# Editing an antibody Fv against a bacterial thioesterase domain-containing protein

The target is a bacterial thioesterase domain-containing protein, or one domain of it: MTIKEFFKNDRYAALSGVELLEAAPGAAKARMEVRDMHLNAGNVVQGGAIFTLADLTFGAAVNAYGNWAVSVETSIRYFQGVSTGTLFAEARAVHVHRKLATFEVTVTNEKEELIALFTATAYRKKNVLPFA

The starting Fv, with VH and VL each numbered sequentially: VH: EVQLQESGPSLVKPSQTLSLTCSVTGDSVTRKSWSWIRKFPGNKLEYMGYIRPSGGTVYHPSLKSRISITRDTSKNQYYLQLNSVTTEDTATYYCASGGMAVWGAGTTVTVSS VL: DIVLTQSPATLSVTPGDSVSLSCRASQSNSDGFHWYQQKSHESPRLLIKYISERQSGIPSRFSGSGSGTDFTLSINSVETEDFGMYFCQQRSFDRTTFGGGTKLEIK

Predicted complex (target, then binder):
């Protein structure tokens, strides 16, 4: 089972249309096509949808080390709204220690403009993942 | 409309440092990822690395010990520095947006004594 | 590193012909697979992103397909402006690589 196949089983991310493009230890890319279901009452993408994209991308990058990891803290800052097109996320490790790992995820639109910046710290468990 | 233009020396001596500038117009250097790519004689393209909106950098492993990508927000420019060059670093150097949808015109650099 | 092998190295055609350019990856990868055109004395131009999605402004005669390790760029009814070099690319962060290129030239 590949890491990409494993993460297709994230039911909430799958419902939101998040597609993992690539994952490696400390790095991942994903995208999400904006659909009507993502829009808030003002017809812009809800912050929670953007968060879901960033969170799956972070999860792929941190779990690609082969051990199960769980989020301890996340933070997201939104820079501009979006209503159409495709959003792209790229996760990169900032600091990886035996028990804790800190990541940054950038979310961009099709013009590569910064939509959101996400950071997270994960706790790395000893449990081994099936794709490891 | 985003436009990119490379500038720097066309000739560098072996063992010296190659320094190139990419001037960005039509967007902020801090709002995108920005890349450096080079094309060797014989049409071989090599992705060198990129700088993220946060300022974090990602480099090709073969260059990691000698490459640096930086930026200057006040000038809206980003830079390539490649240390300890050899004749094998002779190439046309391109700056590009992170998704490589927009490229500069390229600048040819020859490494020769 | 994922090695991309493009074939043929050179393809000689008459305008109006339809052609296919091949790119084979040394191992299966994600959907991060792209095609570029480079004409003489010009910078590369992104044609196709994510296997089959045309970049904005690219004529509909260009299309991409493939999966696994085998990818194809198709040009339906080649025009005189299409002659030049074509490169495939796979993106994998610090290990992004390009193919060696296919030269499309007039017969």
């Amino acid at each position: 089972m590949t890491i990409k196949e494993f993460f297709k089983n994230d039911r909430y991310a799958a419902l939101s249309g998040v597609e993992l493009l690539e994952a490696a230890p400390g790095a991942a890319k994903a995208r999400m096509e904006v659909r009507d279901m993502h829009l808030n009452a003002g017809n812009v993408v809800q912050g929670g949808a953007i968060f879901t994209l960033a969170d799956l991308t972070f999860g792929a990058a941190v779990n690609a080390y082969g051990n199960w990891a769980v989020s301890v803290e996340t933070s997201i800052r939104y820079f501009q709204g979006v209503s159409t097109g495709t959003l792209f996320a790229e996760a990169r490790a900032v600091h990886v220690h035996r028990k804790l790992a800190t990541f940054e995820v950038t979310v961009t639109n099709e013009k590569e403009e910064l939509i959101a910046l996400f950071t997270a710290t994960a706790y790395r468990k000893k449990n081994v993942l099936p794709f490891a | 409309e985003v436009q990119l233009q490379e500038s720097g020396p066309s000739l560098v001596k072996p063992s010296q440092t190659l320094s190139l500038t990419c001037s960005v117009t039509g967007d902020s250097v801090t709002r995108k990822s920005w890349s450096w790519i080079r094309k060797f004689p014989g049409n071989k393209l090599e992705y060198m690395g990129y700088i993220r909106p946060s300022g974090g950098t990602v480099y090709h492993p073969s260059l990691k010990s000698r490459i640096s990508i930086t930026r200057d927000t006040s000038k809206n420019q980003y830079y390539l520095q490649l240390n300890s060059v050899t004749t094998e670093d002779t190439a046309t150097y391109y700056c590009a947006s992170g998704g490589m949808a927009v490229w500069g015109a390229g600048t040819t650099v020859t490494v020769s004594s | 590193d994922i090695v991309l092998t493009q074939s043929p190295a050179t393809l000689s055609v008459t305008p109006g012909d339809s052609v296919s350019l091949s790119c084979r990856a040394s191992q299966s990868n994600s959907d991060g697979f792209h095609w570029y055109q480079q004409k003489s004395h010009e910078s590369p131009r992104l044609l196709i992103k994510y296997i089959s999605e045309r970049q904005s402004g690219i004529p509909s005669r260009f299309s991409g397909s493939g999966s696994g390790t085998d990818f194809t760029l198709s040009i339906n009814s080649v025009e005189t402006e299409d002659f030049g070099m074509y490169f495939c690319q796979q993106r994998s962060f610090d290990r992004t690589t390009f193919g060696g290129g296919t030269k499309l030239e007039i017969k």

Every structure and outcome described here is predicted by a model, and none comes from an experiment.

## Step 1: VH S97D

VH Ser97, in CDR-H3, only grazes target Glu112. What happens when it becomes aspartate?

The edit is predicted to be strongly deleterious, and the starting design remains the running best. The model cannot place this variant reliably, so there are no new contacts to read. Repulsion between the aspartate and target Glu112 is a plausible cause.

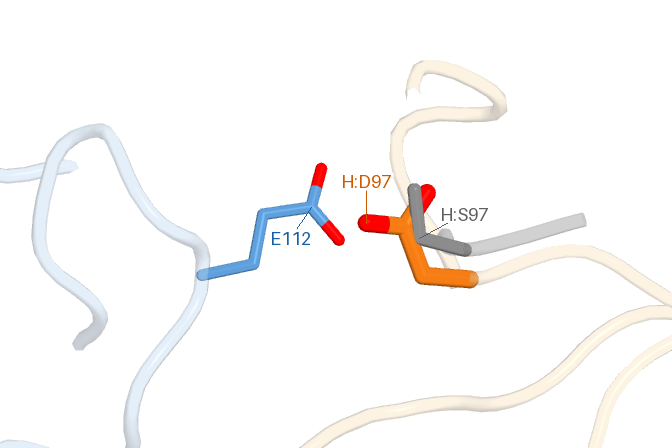
VH S97D beside target Glu112, with the old side chain gray, the new one orange and target residues blue. In every panel, a dashed line is a polar contact in that particular model; the text follows the consensus of the predictions, so the two can differ.

## Step 2: VL Y50F

VL Tyr50, in CDR-L2, rests against target Leu21 and Phe88. Does removing its hydroxyl matter?

The change is predicted to be neutral, so tyrosine stays. Phenylalanine still meets target Phe88, though no longer Leu21. The ring probably supplies most of what this position contributes here.

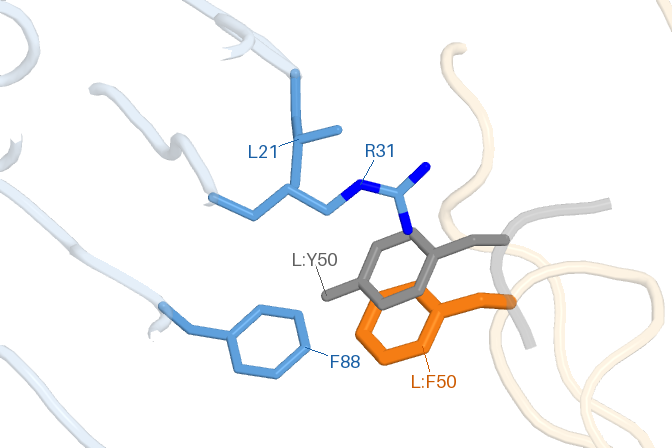
VL Y50F with target Leu21, Arg31 and Phe88.

## Step 3: VH G98R

VH Gly98, in CDR-H3, has only slight contact with target Glu112. How does arginine fare in its place?

It is expected to help, and this design becomes the running best. VH Arg98 forms a salt bridge with target Glu90 and a backbone hydrogen bond to Glu112, while VL Phe93 gains contact with target Ala24. These gains seem to outweigh the cost of bringing a positive charge near target Lys29.

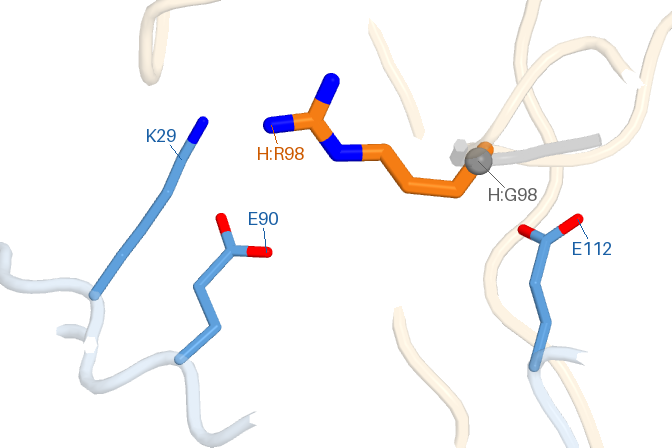
VH G98R with target Lys29, Glu90 and Glu112.

## Step 4: VH G56R

VH Gly56, in CDR-H2, makes no lasting contact with the target. What does arginine do here?

The predicted effect is positive, and the edit joins VH G98R in the running best. The arginine lies against target Val94 and forms a salt bridge with Glu104, while VL Phe93 trades target Ala24 for Glu90. A long, positive side chain likely helps by reaching surface that glycine cannot.

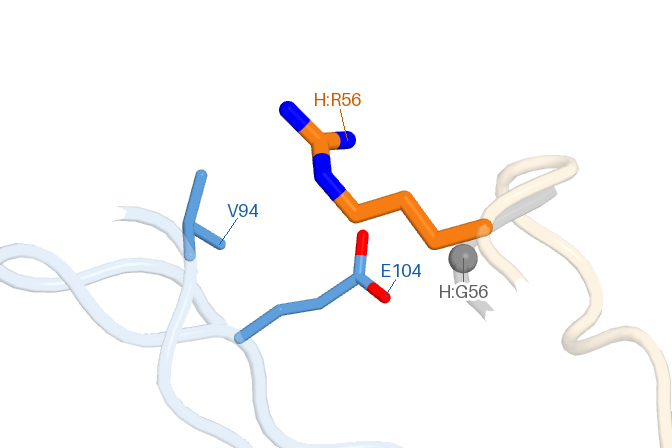
VH G56R with target Val94 and Glu104.

## Step 5: VL S92Y

VL Ser92, in CDR-L3, hydrogen-bonds to target Glu22. What follows from a change to tyrosine?

By the model, the variant is much less likely to bind, and it is dropped. Tyrosine only brushes target Glu22. VL Ser30 and VH Lys32 gain contacts, but VH Tyr50 and Ser97 lose their hydrogen bonds to target Glu90 and Glu112, and VH Val58 leaves target Arg92. Such scattered changes suggest that the bulky ring shifts the whole Fv.

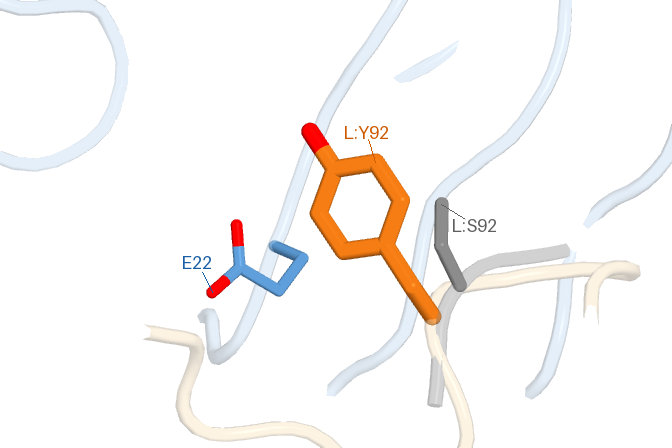
VL S92Y with target Glu22.

## Step 6: VH R52F

VH Arg52, in CDR-H2, lies against target Arg92 and forms a salt bridge with Glu104. How does phenylalanine compare?

It is expected to hurt badly, so arginine stays. The ring contacts target Glu90, Arg92 and Thr106, and VH Tyr50 adds packing against target Glu90, but the salt bridge is gone. Extra packing apparently cannot replace that charge pair.

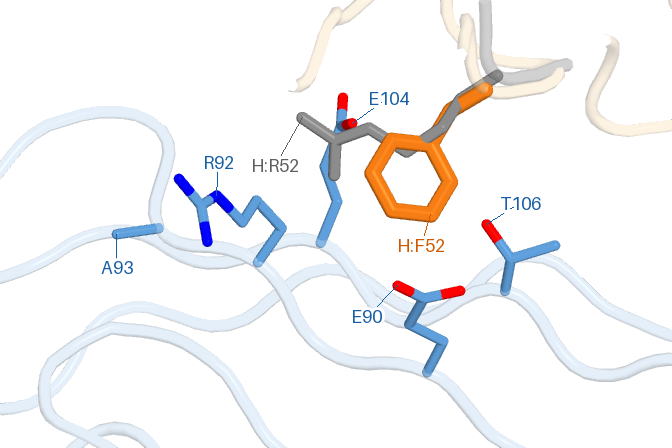
VH R52F with target Glu90, Arg92, Glu104 and Thr106.

## Step 7: VL S30K

VL Ser30, in CDR-L1, just reaches target Leu21. What difference does lysine make?

The predicted effect is about nil, and the running best is unchanged. Lysine skims target Lys4 and Leu21, and VL Phe93 loses contact with target Glu90. The new side chain probably engages too loosely to matter.

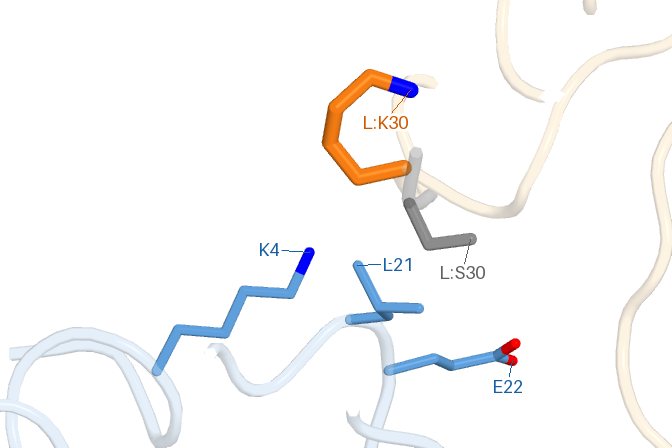
VL S30K with target Lys4, Leu21 and Glu22.

## Step 8: VH R98G

VH Arg98 pairs with target Glu90, sits near Lys29 and bonds through its backbone to Glu112. With VH Arg56 now present, what does a return to glycine do?

The reversal is predicted to be deleterious and is not kept. Glycine retains only a faint contact with target Glu112, and VL Phe93 leaves target Glu90. VH Arg52 picks up a salt bridge to that glutamate, but this seems not to compensate.

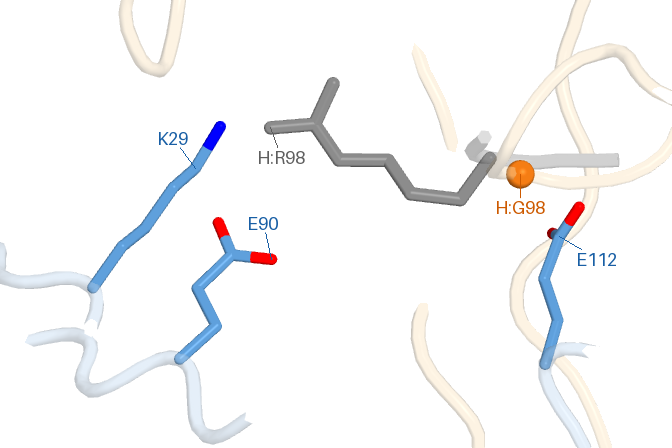
VH R98G with target Lys29, Glu90 and Glu112.

## Step 9: VL F93N

VL Phe93, in CDR-L3, nestles among target Glu22, Ala27, Ala28, Lys29, Glu90 and Arg92. What if it becomes asparagine?

The predicted effect is negative, and phenylalanine stays. Asparagine makes only glancing contact with target Ala24 and Pro25, and VL Ser92 loses its hydrogen bond to target Glu22. A small polar side chain likely cannot cover the surface that the ring does.

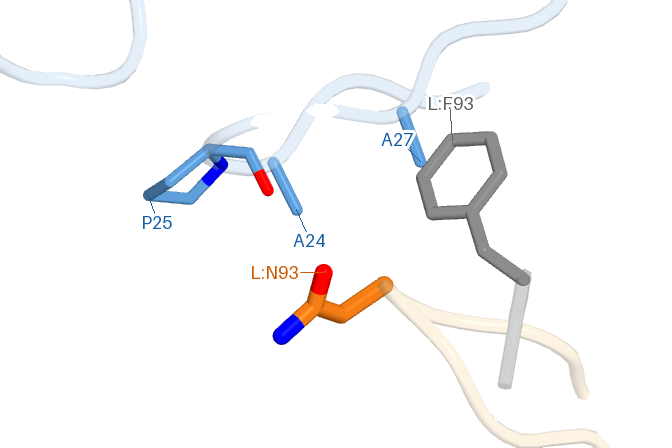
VL F93N with target Ala24, Pro25 and Ala27, the old binder laid onto the new pose.

## Step 10: VH R52Y

VH Arg52 touches target Arg92 and pairs with Glu104. How does tyrosine, a ring with a hydrogen-bonding tip, do in this spot?

It is predicted to be strongly deleterious and is discarded. Tyrosine contacts target Glu90 and Arg92 but makes no bond to Glu104, and VL Ser92 loses its bond to target Glu22. Both aromatic replacements give up the salt bridge, which points to charge as the important feature.

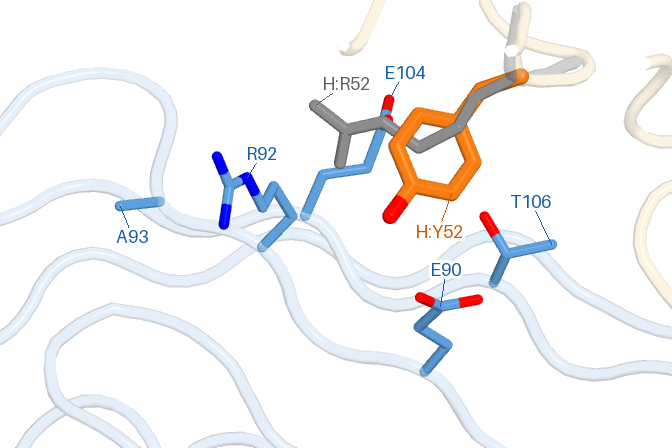
VH R52Y with target Glu90, Arg92, Glu104 and Thr106.

## Step 11: VH S54D

VH Ser54, in CDR-H2, hydrogen-bonds to target Glu104. What is the effect of aspartate?

The model makes this variant far less likely to bind, so serine remains. No dependable arrangement of the complex emerges. The edit presumably replaces a hydrogen-bond donor with a charge that repels target Glu104.

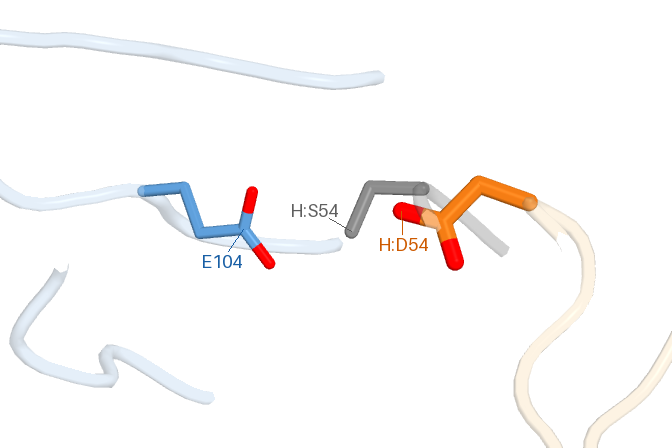
VH S54D with target Glu104.

## Step 12: VH R98W

VH Arg98 holds target Glu90 with its side chain and Glu112 with its backbone, close to target Lys29. How does tryptophan fare?

It is expected to hurt, and the running best keeps arginine. The backbone bond survives, but the salt bridge from this position does not. As with glycine, VH Arg52 pairs with target Glu90 and VL Phe93 leaves it. The position appears to need positive charge more than bulk.

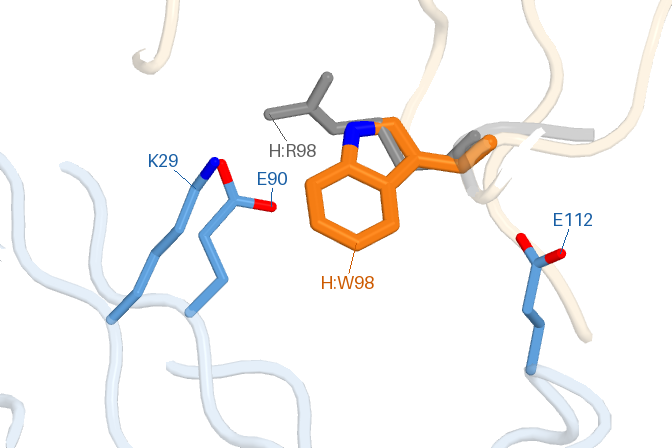
VH R98W with target Lys29, Glu90 and Glu112.

## Step 13: VL F93W

VL Phe93 covers target Glu22, Ala27 through Lys29, Glu90 and Arg92. What does a larger ring do?

Tryptophan is predicted to be deleterious and is not carried forward. It contacts target Ala24, Ala27 and Arg92, with a backbone hydrogen bond to the last, but leaves Glu22, Ala28, Lys29 and Glu90. VL Ser92 also loses its bond to target Glu22. Together with asparagine, this suggests that the site suits phenylalanine's particular size and shape.

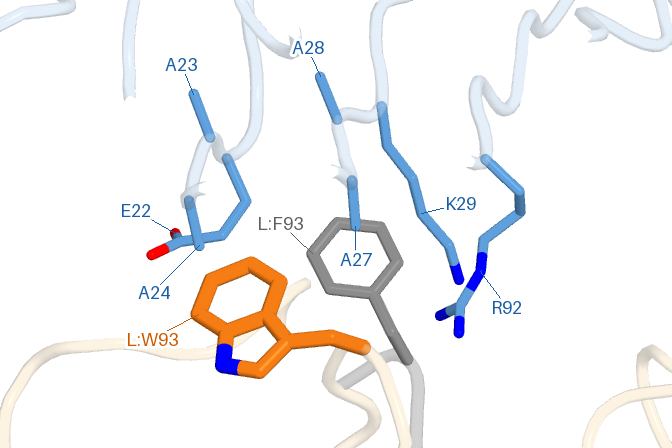
VL F93W with target Glu22, Ala24, Ala27, Lys29 and Arg92.

## Step 14: VH G99D

VH Gly99, in CDR-H3, hydrogen-bonds through its backbone to target Glu112. What comes of making it aspartate?

The predicted effect is strongly negative, so glycine stays. The backbone bond persists, but the new carboxylate presses against target Glu112, and VH Ser97 loses its bond to that residue. Repulsion is the likely cause. It seems to outweigh the changes at target Lys29, which gains a bond with VL Tyr50 and is no longer close to VH Arg98.

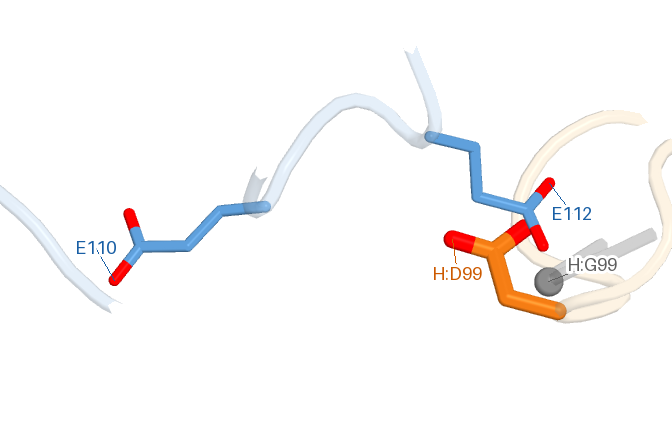
VH G99D with target Glu110 and Glu112.

## Step 15: VH Y50S

VH Tyr50, in CDR-H2, hydrogen-bonds to target Glu90. How does serine, with its hydroxyl on a shorter side chain, compare?

The edit is expected to hurt greatly and is set aside. The model settles on no trustworthy pose, so contacts cannot explain the result. Serine may be too short to reach target Glu90, and the ring may also support neighboring loops.

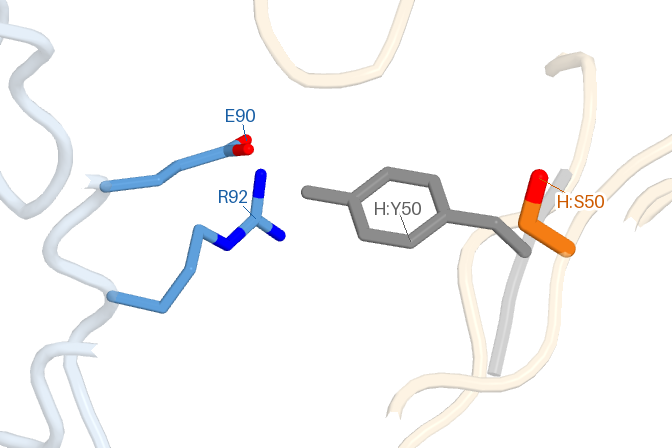
VH Y50S with target Glu90 and Arg92.

## Step 16: VL R91E

VL Arg91, in CDR-L3, lightly touches target Glu22 and Lys29. What does reversing its charge do?

The edit is predicted to be beneficial and enters the running best. VL Glu91 forms a salt bridge with target Lys29, which also gains a hydrogen bond with VL Tyr50 and no longer crowds VH Arg98. Better charge matching around this lysine probably outweighs the losses: the bond from VL Ser92 to target Glu22, and the contact of VL Phe93 with target Glu90.

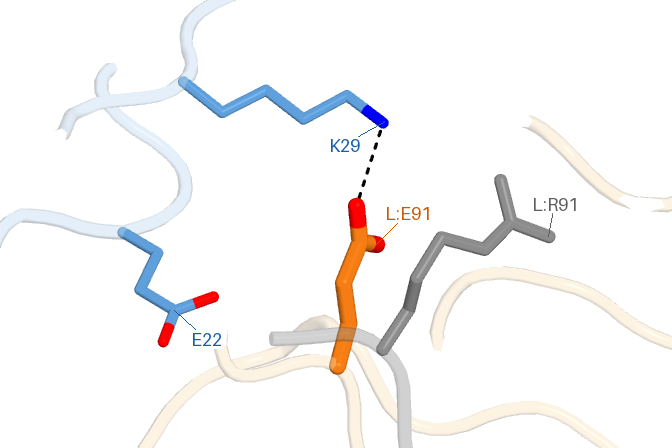
VL R91E with target Glu22 and Lys29.

## The overall best design

The best design carries VH G56R/G98R and VL R91E and, by the model, is far more likely to bind than the start.

Its sequence: VH: EVQLQESGPSLVKPSQTLSLTCSVTGDSVTRKSWSWIRKFPGNKLEYMGYIRPSGRTVYHPSLKSRISITRDTSKNQYYLQLNSVTTEDTATYYCASRGMAVWGAGTTVTVSS VL: DIVLTQSPATLSVTPGDSVSLSCRASQSNSDGFHWYQQKSHESPRLLIKYISERQSGIPSRFSGSGSGTDFTLSINSVETEDFGMYFCQQESFDRTTFGGGTKLEIK

Its interface is predicted with confidence. VH Arg56 still rests on target Val94, although its salt bridge to Glu104 is absent from this structure. Like charges remain close between VL Asp31 and target Glu19, and between VL Lys49 and target Lys29.

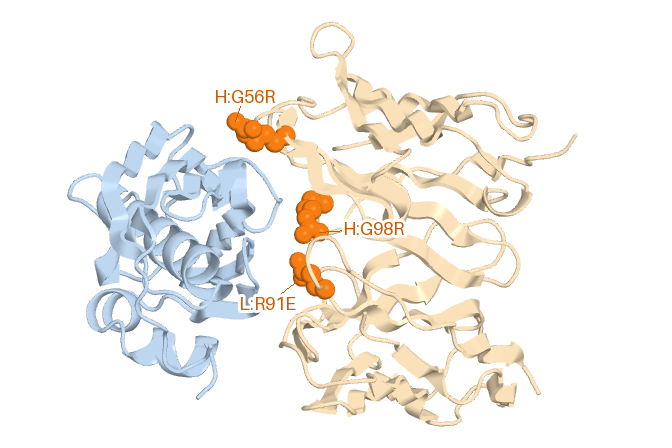
The whole final complex, with the target pale blue, the binder pale orange and side chains that differ from the start as orange spheres.

## What this target wants from a binder

On VH, the predictions favor positive charges and hydrogen-bond donors facing target Glu90, Glu104 and Glu112. That means arginine at VH 52 and 98 for salt bridges, arginine at VH 56 for reach, and tyrosine at VH 50. VH Ser54, Ser97 and the backbone of Gly99 supply further hydrogen bonds.

On VL, they favor glutamate at 91 opposite target Lys29, phenylalanine at 93 over the patch around target Ala27, and serine over tyrosine at 92. VL 50 accepts tyrosine or phenylalanine, and VL 30 serine or lysine, though both comparisons precede VL R91E.

The predictions argue against aspartate at VH 54, 97 or 99, rings in place of VH Arg52 or Arg98, shortening VH Tyr50, and making VL Phe93 either larger or small and polar.